The target is a CoA pyrophosphatase from an Acidimicrobiia bacterium.

Target sequence: MPRAVGRLRAERSSVTSPLSVADVRRLLARHPTDRPVEPSFHGARIAAVLVALADGSSGAEVLLTRRSMIVSSHKGQVAFPGGRVDSGETVTEAALREAHEEVGLDPALAEPFAELAHLNTEVSRSYIVPVVAELAEPFPLSASSVEVDHVFWAALGDFLRPGVHRSEWWSDGDRTREVHFYDVAGENVWGVTAAVLTELLTLTLPDD

Starting nanobody, numbered sequentially along the chain: EVQLVESGGGLVQAGGSLRLSCVASGINIRYRIMAWYRQPPGNERDWVATIIRSVTSYADSVKGRFTVSRDNAKNTLYLQMNSLEPEDTATYYCWDFQSGIWGQGTLVTVSS

A model of the two together, with the target as the first chain:
């Protein structure tokens, strides 16, 4: 049953140089994706998350947060900035507003350029839209909401190092699905965040 | 370059029906999160219905009376409104959550 770990590791071993955000832009533009999925929930809340990328010294880095151990419903989980799309807001506007509220990111500094595949999540019964945006550099940012304990940038290449990634096959009634885990920057990344990262990494790996 | 053009509004008696249309250009509605909103006179815009792929959602005030649908070949979103009540009087707007474009709206007046 579990075979996905070997494939991701093999693809990682063929990467010889760090990807830039420009490389990510180019690779995402070349891959047609079926971004909409069937919502799993009637009346599901539409939510947006910001996949913010910036070039650091080791290639493209992604902005992540660790949720508060005390006040957050996702205690201690690593997540992209994001939240519910308000009435009259676009998904991009919501992602940027939530990032501003949670980590102080000025929306004017971010340039949205793509979406990743939409996702359903059972935990919040939400339909999630990941919005990918570029910043000029990985600006130092800090928690500016009681729901966030820690804000950090992680190099995309760090998710591909030996020993960082693992996967499991989970049964959800009649369905089995591969779930991904990453240990990066002293954090355990899983759930929706890991799913989004796995797609991003898969789409940006070189094909033969 | 994204445009949404609503039509099909008008004066109708209570209990009547109308079908609104929203023709889109510059986007492919198949890949969009689309909605209908309405603005009653002197009030804020209220959410009416949303469609993602084949799944629809409705405000409680319109459930069972209104149906949102789309024709991907015509790039057109529809709102079928049945059993209209005077409280349904509003300007109706088509909305794309991803581009944030509003149409010009189409006025529906329901007389008693």
């Amino acid at each position: 049953m579990p075979r996905a770990v070997g494939r991701l590791r093999a693809e990682r071993s063929s990467v010889t140089s760090p990807l830039s955000v420009a490389d990510v832009r180019r690779l995402l533009a070349r891959h047609p994706t079926d971004r909409p999925v069937e919502p799993s929930f009637h009346g599901a809340r539409i939510a947006a998350v910001l996949v913010a990328l910036a070039d650091g010294s080791s290639g493209a880095e992604v902005l992540l947060t660790r949720r508060s151990m005390i006040v957050s419903s996702h205690k201690g989980q690593v997540a992209f900035p994001g939240g519910r799309v308000d009435s009259g807001e676009t998904v991009t506007e919501a992602a940027l507003r939530e990032a501003h509220e949670e980590v102080g990111l000025d929306p004017a500094l971010a340039e949205p350029f793509a979406e990743l595949a939409h996702l359903n999540t059972e935990v919040s019964r939400s339909y999630i839209v990941p919005v990918v945006a570029e910043l000029a550099e990985p600006f130092p940012l800090s928690a500016s909401s009681v729901e966030v304990d820690h804000v950090f940038w992680a190099a995309l290449g760090d998710f591909l190092r030996p020993g960082v990634h693992r996967s499991e096959w989970w049964s959800d009634g009649d369905r089995t699905r591969e779930v991904h885990f990453y240990d990066v920057a002293g954090e355990n990344v899983w759930g929706v965040t890991a799913a989004v990262l796995t797609e991003l990494l898969t789409l940006t790996l070189p094909d033969d | 370059e994204v445009q949404l053009v609503e039509s099909g509004g008008g004066l109708v008696q209570a209990g009547g029906s109308l079908r609104l249309s929203c023709v889109a250009s510059g986007i492919n509605i198949r890949y969009r999160i689309m909605a209908w909103y309405r603005q009653p006179p002197g009030n804020e815009r209220d959410w009416v219905a949303t469609i993602i792929r084949s799944v629809t959602s409705y405000a409680d005030s319109v459930k069972g009376r209104f149906t949102v649908s789309r024709d991907n070949a015509k790039n057109t979103l529809y709102l079928q409104m049945n059993s209209l009540e005077p409280e349904d009087t509003a300007t109706y707007y088509c909305w794309d959550f991803q581009s944030g474009i509003w149409g010009q709206g189409t006025l529906v007046t329901v007389s008693s």

All structures and effects on binding described here are computational predictions rather than measurements.

## Mutant 1: W95G

When introduced into the starting nanobody, our first reference, W95G is predicted to impair binding severely. W95, in the binder's CDR3, rests against the target loop formed by G88, E89 and T90. Glycine removes the entire side chain, and the mutant has no reliable placement on the target. The broad indole ring probably supplies a surface that this loop needs, and W95 is retained.

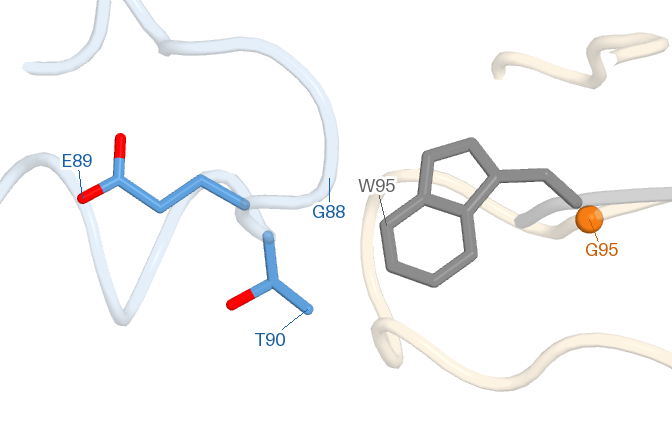
W95G overlaid on the reference pose, with the old side chain in gray, the new residue in orange and target G88, E89 and T90 in blue. In every panel, a dashed line is a polar contact in that particular model; the text follows the consensus of the predictions, so the two can differ.

## Mutant 2: G100D

G100D may render the binder far less potent than the reference in predicted binding. G100 of CDR3 only grazes target T90, yet with aspartate no convincing complex forms. There may be little room for a side chain here, or the carboxylate may be repelled by nearby target E89 and E93. Glycine stays.

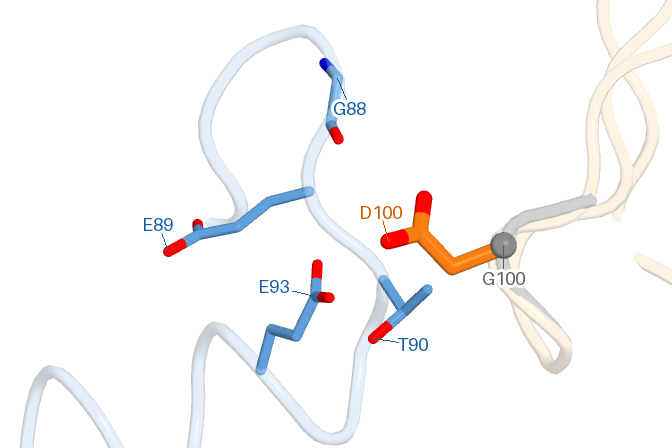
G100D overlaid on the reference pose, beside target G88, E89, T90 and E93.

## Mutant 3: R53K

When R53K is introduced into the reference, predicted binding improves. In CDR2, arginine lies against target P36 and E38 and hydrogen-bonds to the P36 backbone. Lysine gives up that bond but packs along P36, V37 and E38, keeping a positive charge near the glutamate. Its slimmer end may fit this loop well enough to outweigh the lost bond. This mutant becomes the reference.

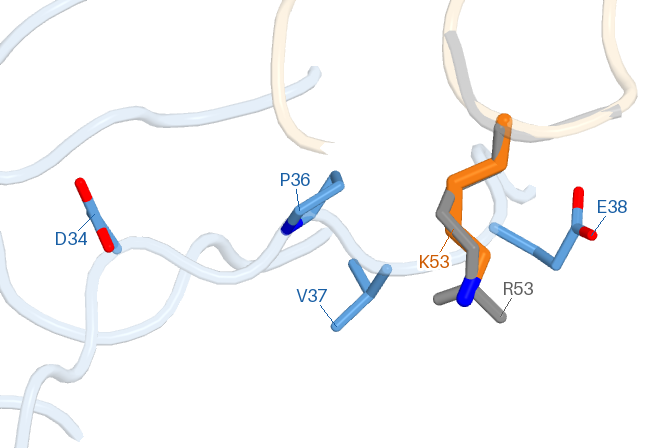
R53K with target D34, P36, V37 and E38.

## Mutant 4: I33V

Computed binding by the I33V mutant trails far behind that of the reference. I33 of CDR1 sits against target Y127, whereas valine, one carbon shorter, only skims I46, H118 and Y127. Binder S57 gains a hydrogen bond to the backbone of target G43, but this does not compensate. Looser packing on this largely hydrophobic patch is the likely cost, and I33 is kept.

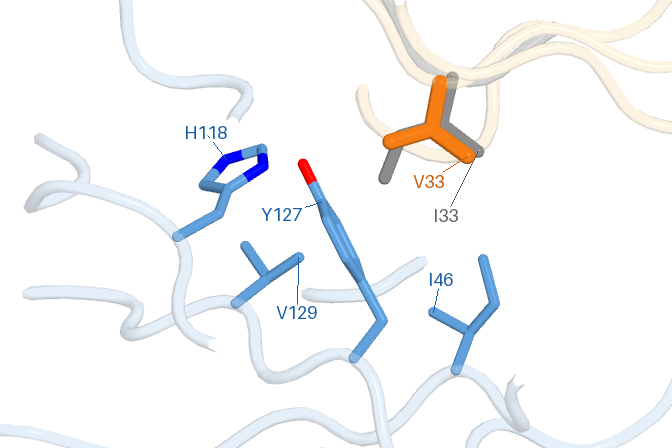
I33V with target I46, H118, Y127 and V129.

## Mutant 5: S54L

What S54L does to modelled binding is reduce it sharply. In the reference, S54 of CDR2 hydrogen-bonds to target E38; with leucine, the binder's position becomes uncertain. Leucine has no hydroxyl to offer and would put nonpolar bulk beside a carboxylate, either of which could explain the loss. The replacement is discarded.

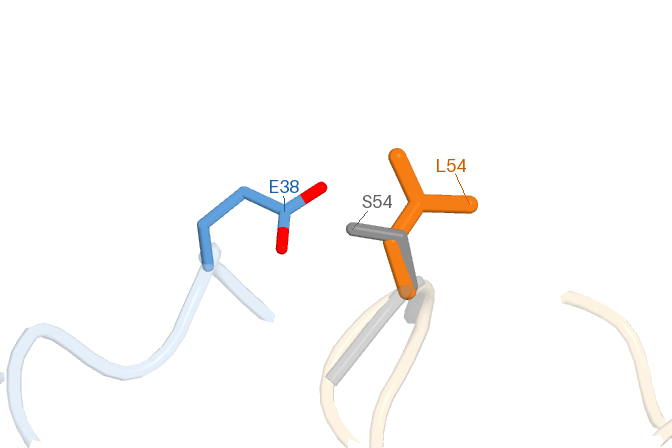
S54L superimposed on the reference pose, next to target E38.

## Mutant 6: I52Y and W95Q

Following I52Y and W95Q, predicted binding is greatly reduced. In the reference, I52 of CDR2 nestles among target P39, I46 and Y127, while binder W95 covers target G88 and T90. The double mutant yields no dependable arrangement. Tyrosine may crowd the first site, and glutamine lacks the broad ring used at the second, but their effects cannot be separated. Neither is kept.

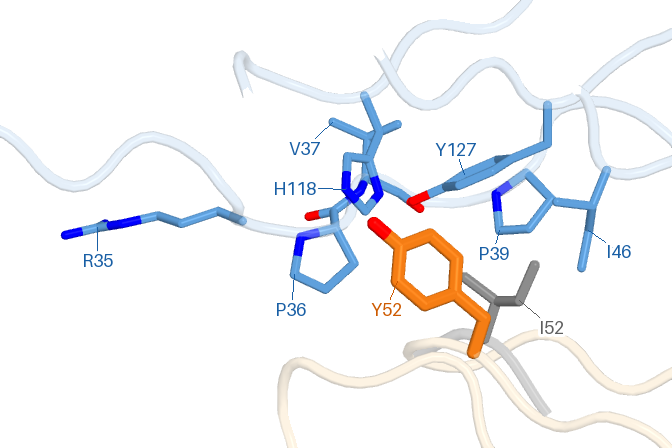
I52Y superimposed on the reference pose, among target R35, P36, V37, P39, I46, H118 and Y127.

## Mutant 7: Y31L and G100F

Introduced together, Y31L and G100F are predicted to impair binding severely. Y31 of CDR1 leans on target P36 in the reference, and binder G100 lies at the edge of target T90. The mutant cannot be placed with confidence. A phenyl ring at position 100 may be too large, which would agree with G100D, although Y31L could also contribute. The reference stands.

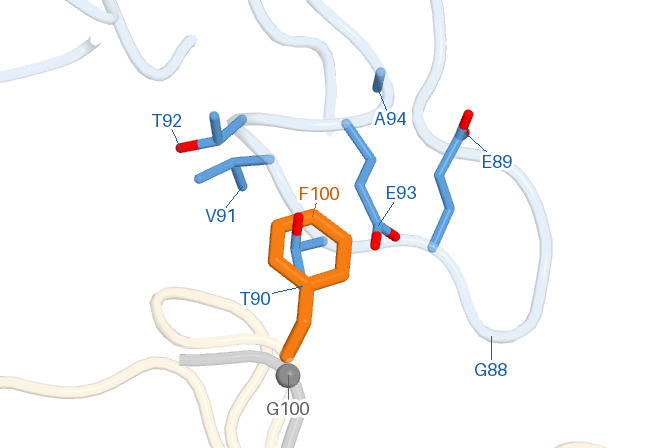
G100F laid over the reference pose, with target G88, E89, T90, V91, T92, E93 and A94.

## Mutant 8: S99P

S99P is expected to make the nanobody a much weaker binder than the reference. S99 of CDR3 makes only glancing contact with target T90, so its contacts do not explain why the mutant lacks a well-defined complex. Proline restricts the backbone and removes its amide hydrogen, which may distort the loop carrying binder W95 and F97. Serine stays.

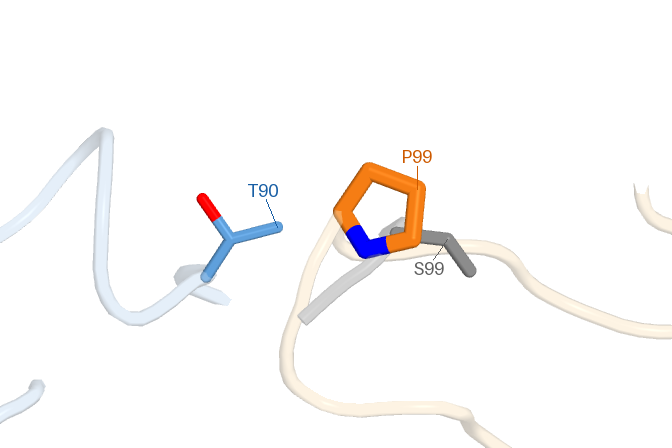
S99P laid over the reference pose, near target T90.

## Mutant 9: S57D

When S57D is introduced into the reference, computed binding improves. Serine and aspartate at this CDR2 position both merely brush target G43, so the contacts offer no clear reason for the gain. Added negative charge or a changed local conformation might be responsible. The new reference carries R53K and S57D.

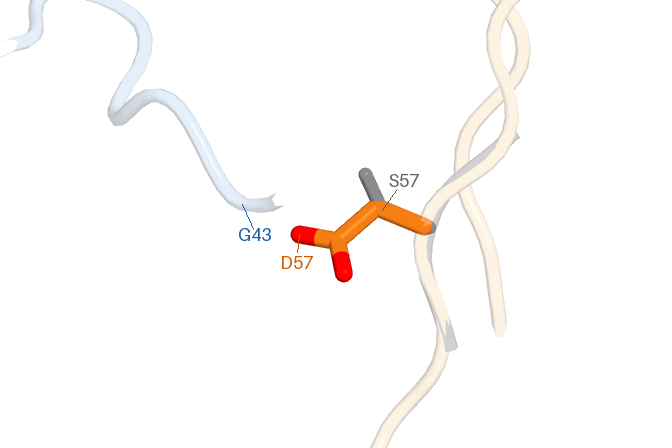
S57D with target G43.

## Mutant 10: I33Y

Predicted binding by the I33Y mutant falls far below that of the reference. Binder I33 fits against target H118 and Y127 in this reference, while the tyrosine mutant finds no settled position. The large phenol ring probably overfills the space. Taken with I33V, this suggests that the site is sensitive to shape and that more bulk does not ensure better packing. I33 remains.

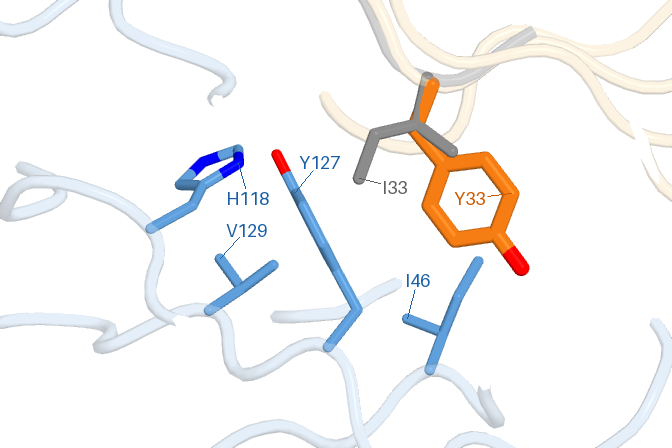
I33Y overlaid on the reference pose, with target I46, H118, Y127 and V129.

## Mutant 11: Y31D and R32Q

What Y31D and R32Q do together is improve predicted binding over the reference. In CDR1, Y31 lies against target D34 and P36, whereas aspartate scarcely reaches P36. Neither arginine nor glutamine at position 32 holds a lasting target contact. Elsewhere, binder V55 gains packing with target H42, while binder I33 and Q98 lose theirs with target H118 and E115, respectively.

The binder may be settling toward its CDR2 side. The ring at position 31 appears dispensable in this setting, but neither replacement can be credited alone. Both join R53K and S57D in the reference.

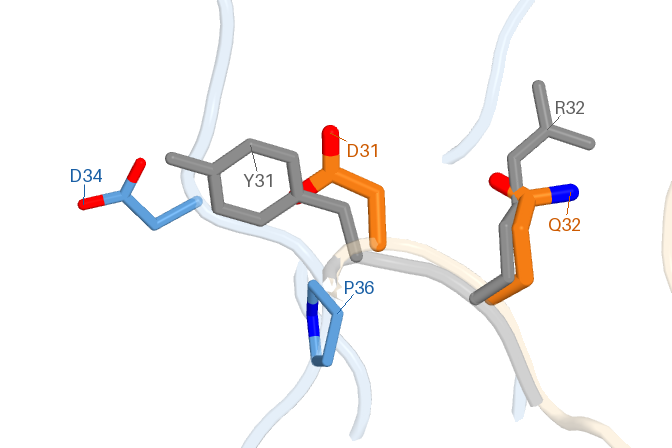
Y31D and R32Q with target D34 and P36.

## Mutant 12: K53N and V55I

Following K53N and V55I, modelled binding drops steeply. In the reference CDR2, K53 runs along target P36, V37 and E38, and V55 meets target P39 and H42. No trustworthy complex emerges for the mutant. Asparagine sacrifices the reach and charge of lysine, and isoleucine may crowd the target loop; either or both could be at fault. The pair is dropped.

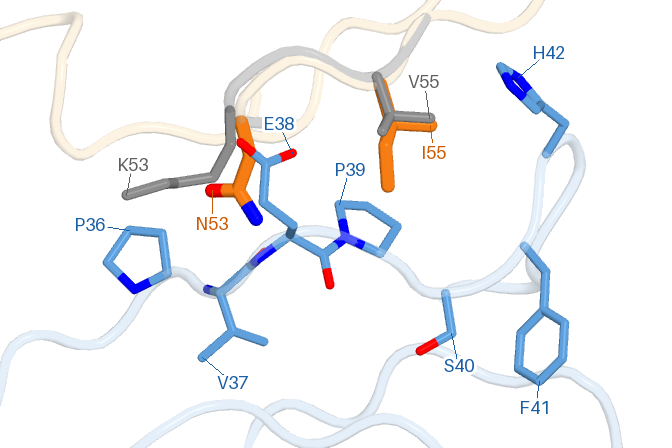
K53N and V55I overlaid on the reference pose, along target P36, V37, E38, P39, S40, F41 and H42.

## Mutant 13: W95K and G100S

When introduced into the reference, W95K and G100S greatly impair computed binding. Binder W95 spans target G88, E89 and T90, with binder G100 just reaching T90, but the mutant's placement is unresolved. A flexible, charged lysine is probably a poor substitute for a flat indole, and serine adds a side chain where glycine has none. Both positions have proved sensitive on their own, so the blame cannot be assigned. Neither replacement is kept.

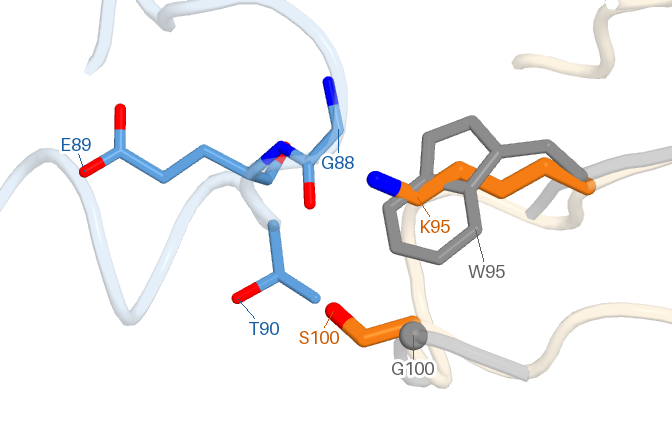
W95K and G100S superimposed on the reference pose, with target G88, E89 and T90.

## Mutant 14: S99I

S99I is predicted to leave the binder about as potent as the reference. Like serine, isoleucine only grazes target T90. Binder V55 loses its packing on target H42, and binder T56 its backbone hydrogen bond to that residue, without evident cost. Tolerance of a larger side chain supports the idea that S99P acts through the backbone. With no gain, the reference keeps S99.

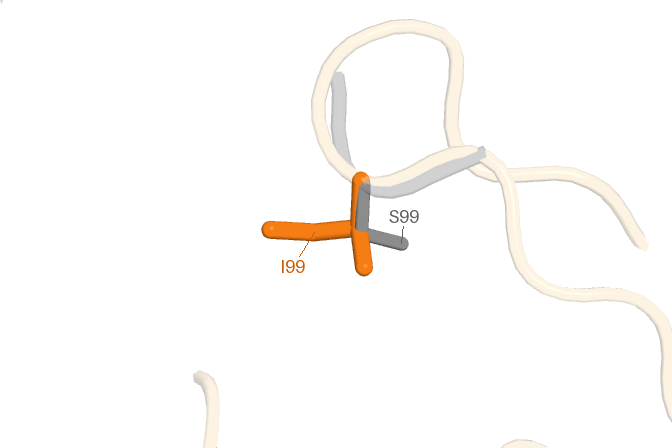
S99I, with no target residue near enough to be drawn.

## Mutant 15: I33T and S99R

When I33T and S99R are introduced into the reference, predicted binding is greatly weakened. Binder I33 presses on target I46 and Y127, and binder S99 lightly touches target T90; the mutant has no clear binding mode. Threonine is valine-sized and more polar, so I33V makes it a plausible cause, but a contribution from arginine cannot be excluded. Both are discarded.

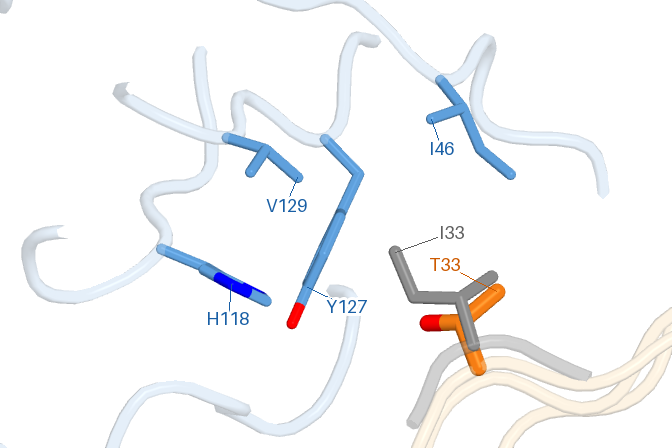
I33T laid over the reference pose, with target I46, H118, Y127 and V129.

## Mutant 16: I33P

Modelled binding by the I33P mutant resembles that of the reference. Proline contacts target H118 in place of I46 and Y127, and the interface rearranges around it. Binder D31 and Q32 now pack against target P36, and binder Q98 hydrogen-bonds to target D34. In exchange, binder K53 and V55 lose their packing on target P36 and H42, respectively, and binder S54 loses its backbone hydrogen bond to target E38.

These gains and losses may cancel, which could explain why proline is tolerated where valine is not. The reference is unchanged.

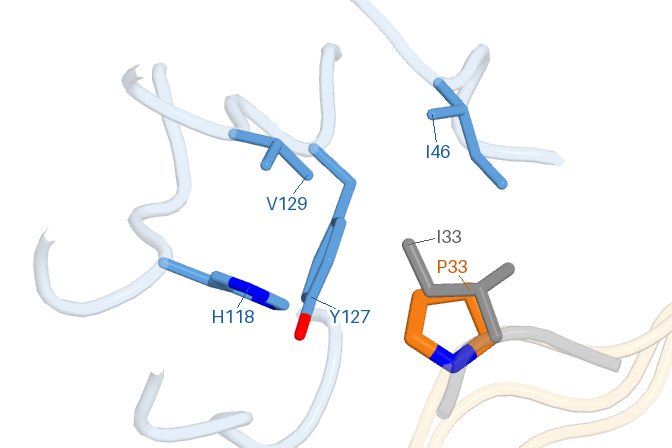
I33P with target I46, H118, Y127 and V129.

## The resulting design

The best design is mutant 11, which carries Y31D, R32Q, R53K and S57D. It is predicted to bind far better than the starting nanobody, and its interface is modelled with confidence.

Final sequence: EVQLVESGGGLVQAGGSLRLSCVASGINIRDQIMAWYRQPPGNERDWVATIIKSVTDYADSVKGRFTVSRDNAKNTLYLQMNSLEPEDTATYYCWDFQSGIWGQGTLVTVSS

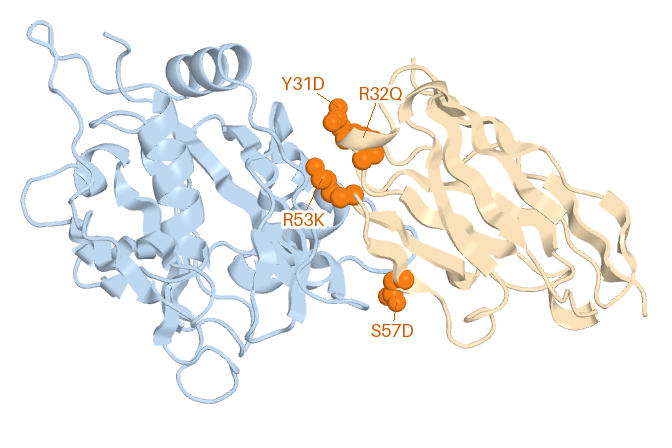
The final complex, with the target in pale blue, the binder in pale orange and the side chains that differ from the start as orange spheres.

## What this target wants from a binder

The predictions favor a closely fitted hydrophobic center. Binder I33 and I52 both meet target I46 and Y127, and I52 also reaches target P39. Binder F97, never varied, packs against target I46 and V85 and shares a backbone hydrogen bond with target V91. Tryptophan is favored at binder position 95 to cover target G88, E89 and T90, while framework Y37 hydrogen-bonds to the G88 backbone.

Along the target loop from P36 to G43, the favored CDR2 offers lysine at 53 for packing beside E38, serine at 54 for hydrogen bonding to E38, valine at 55 against P39 and H42, and aspartate at 57 against G43. The backbone of binder T56 also bonds to H42. In CDR1, the smaller polar pair D31 and Q32 is preferred to tyrosine and arginine.

The predictions argue against removing the binder's W95 ring, making position 54 bulky and nonpolar, placing valine or tyrosine at 33, or putting proline at 99. Glycine is the safest choice at 100, although only aspartate is tested there alone. The computed gains come from adjusting residues around the hydrophobic center while leaving its side chains in place.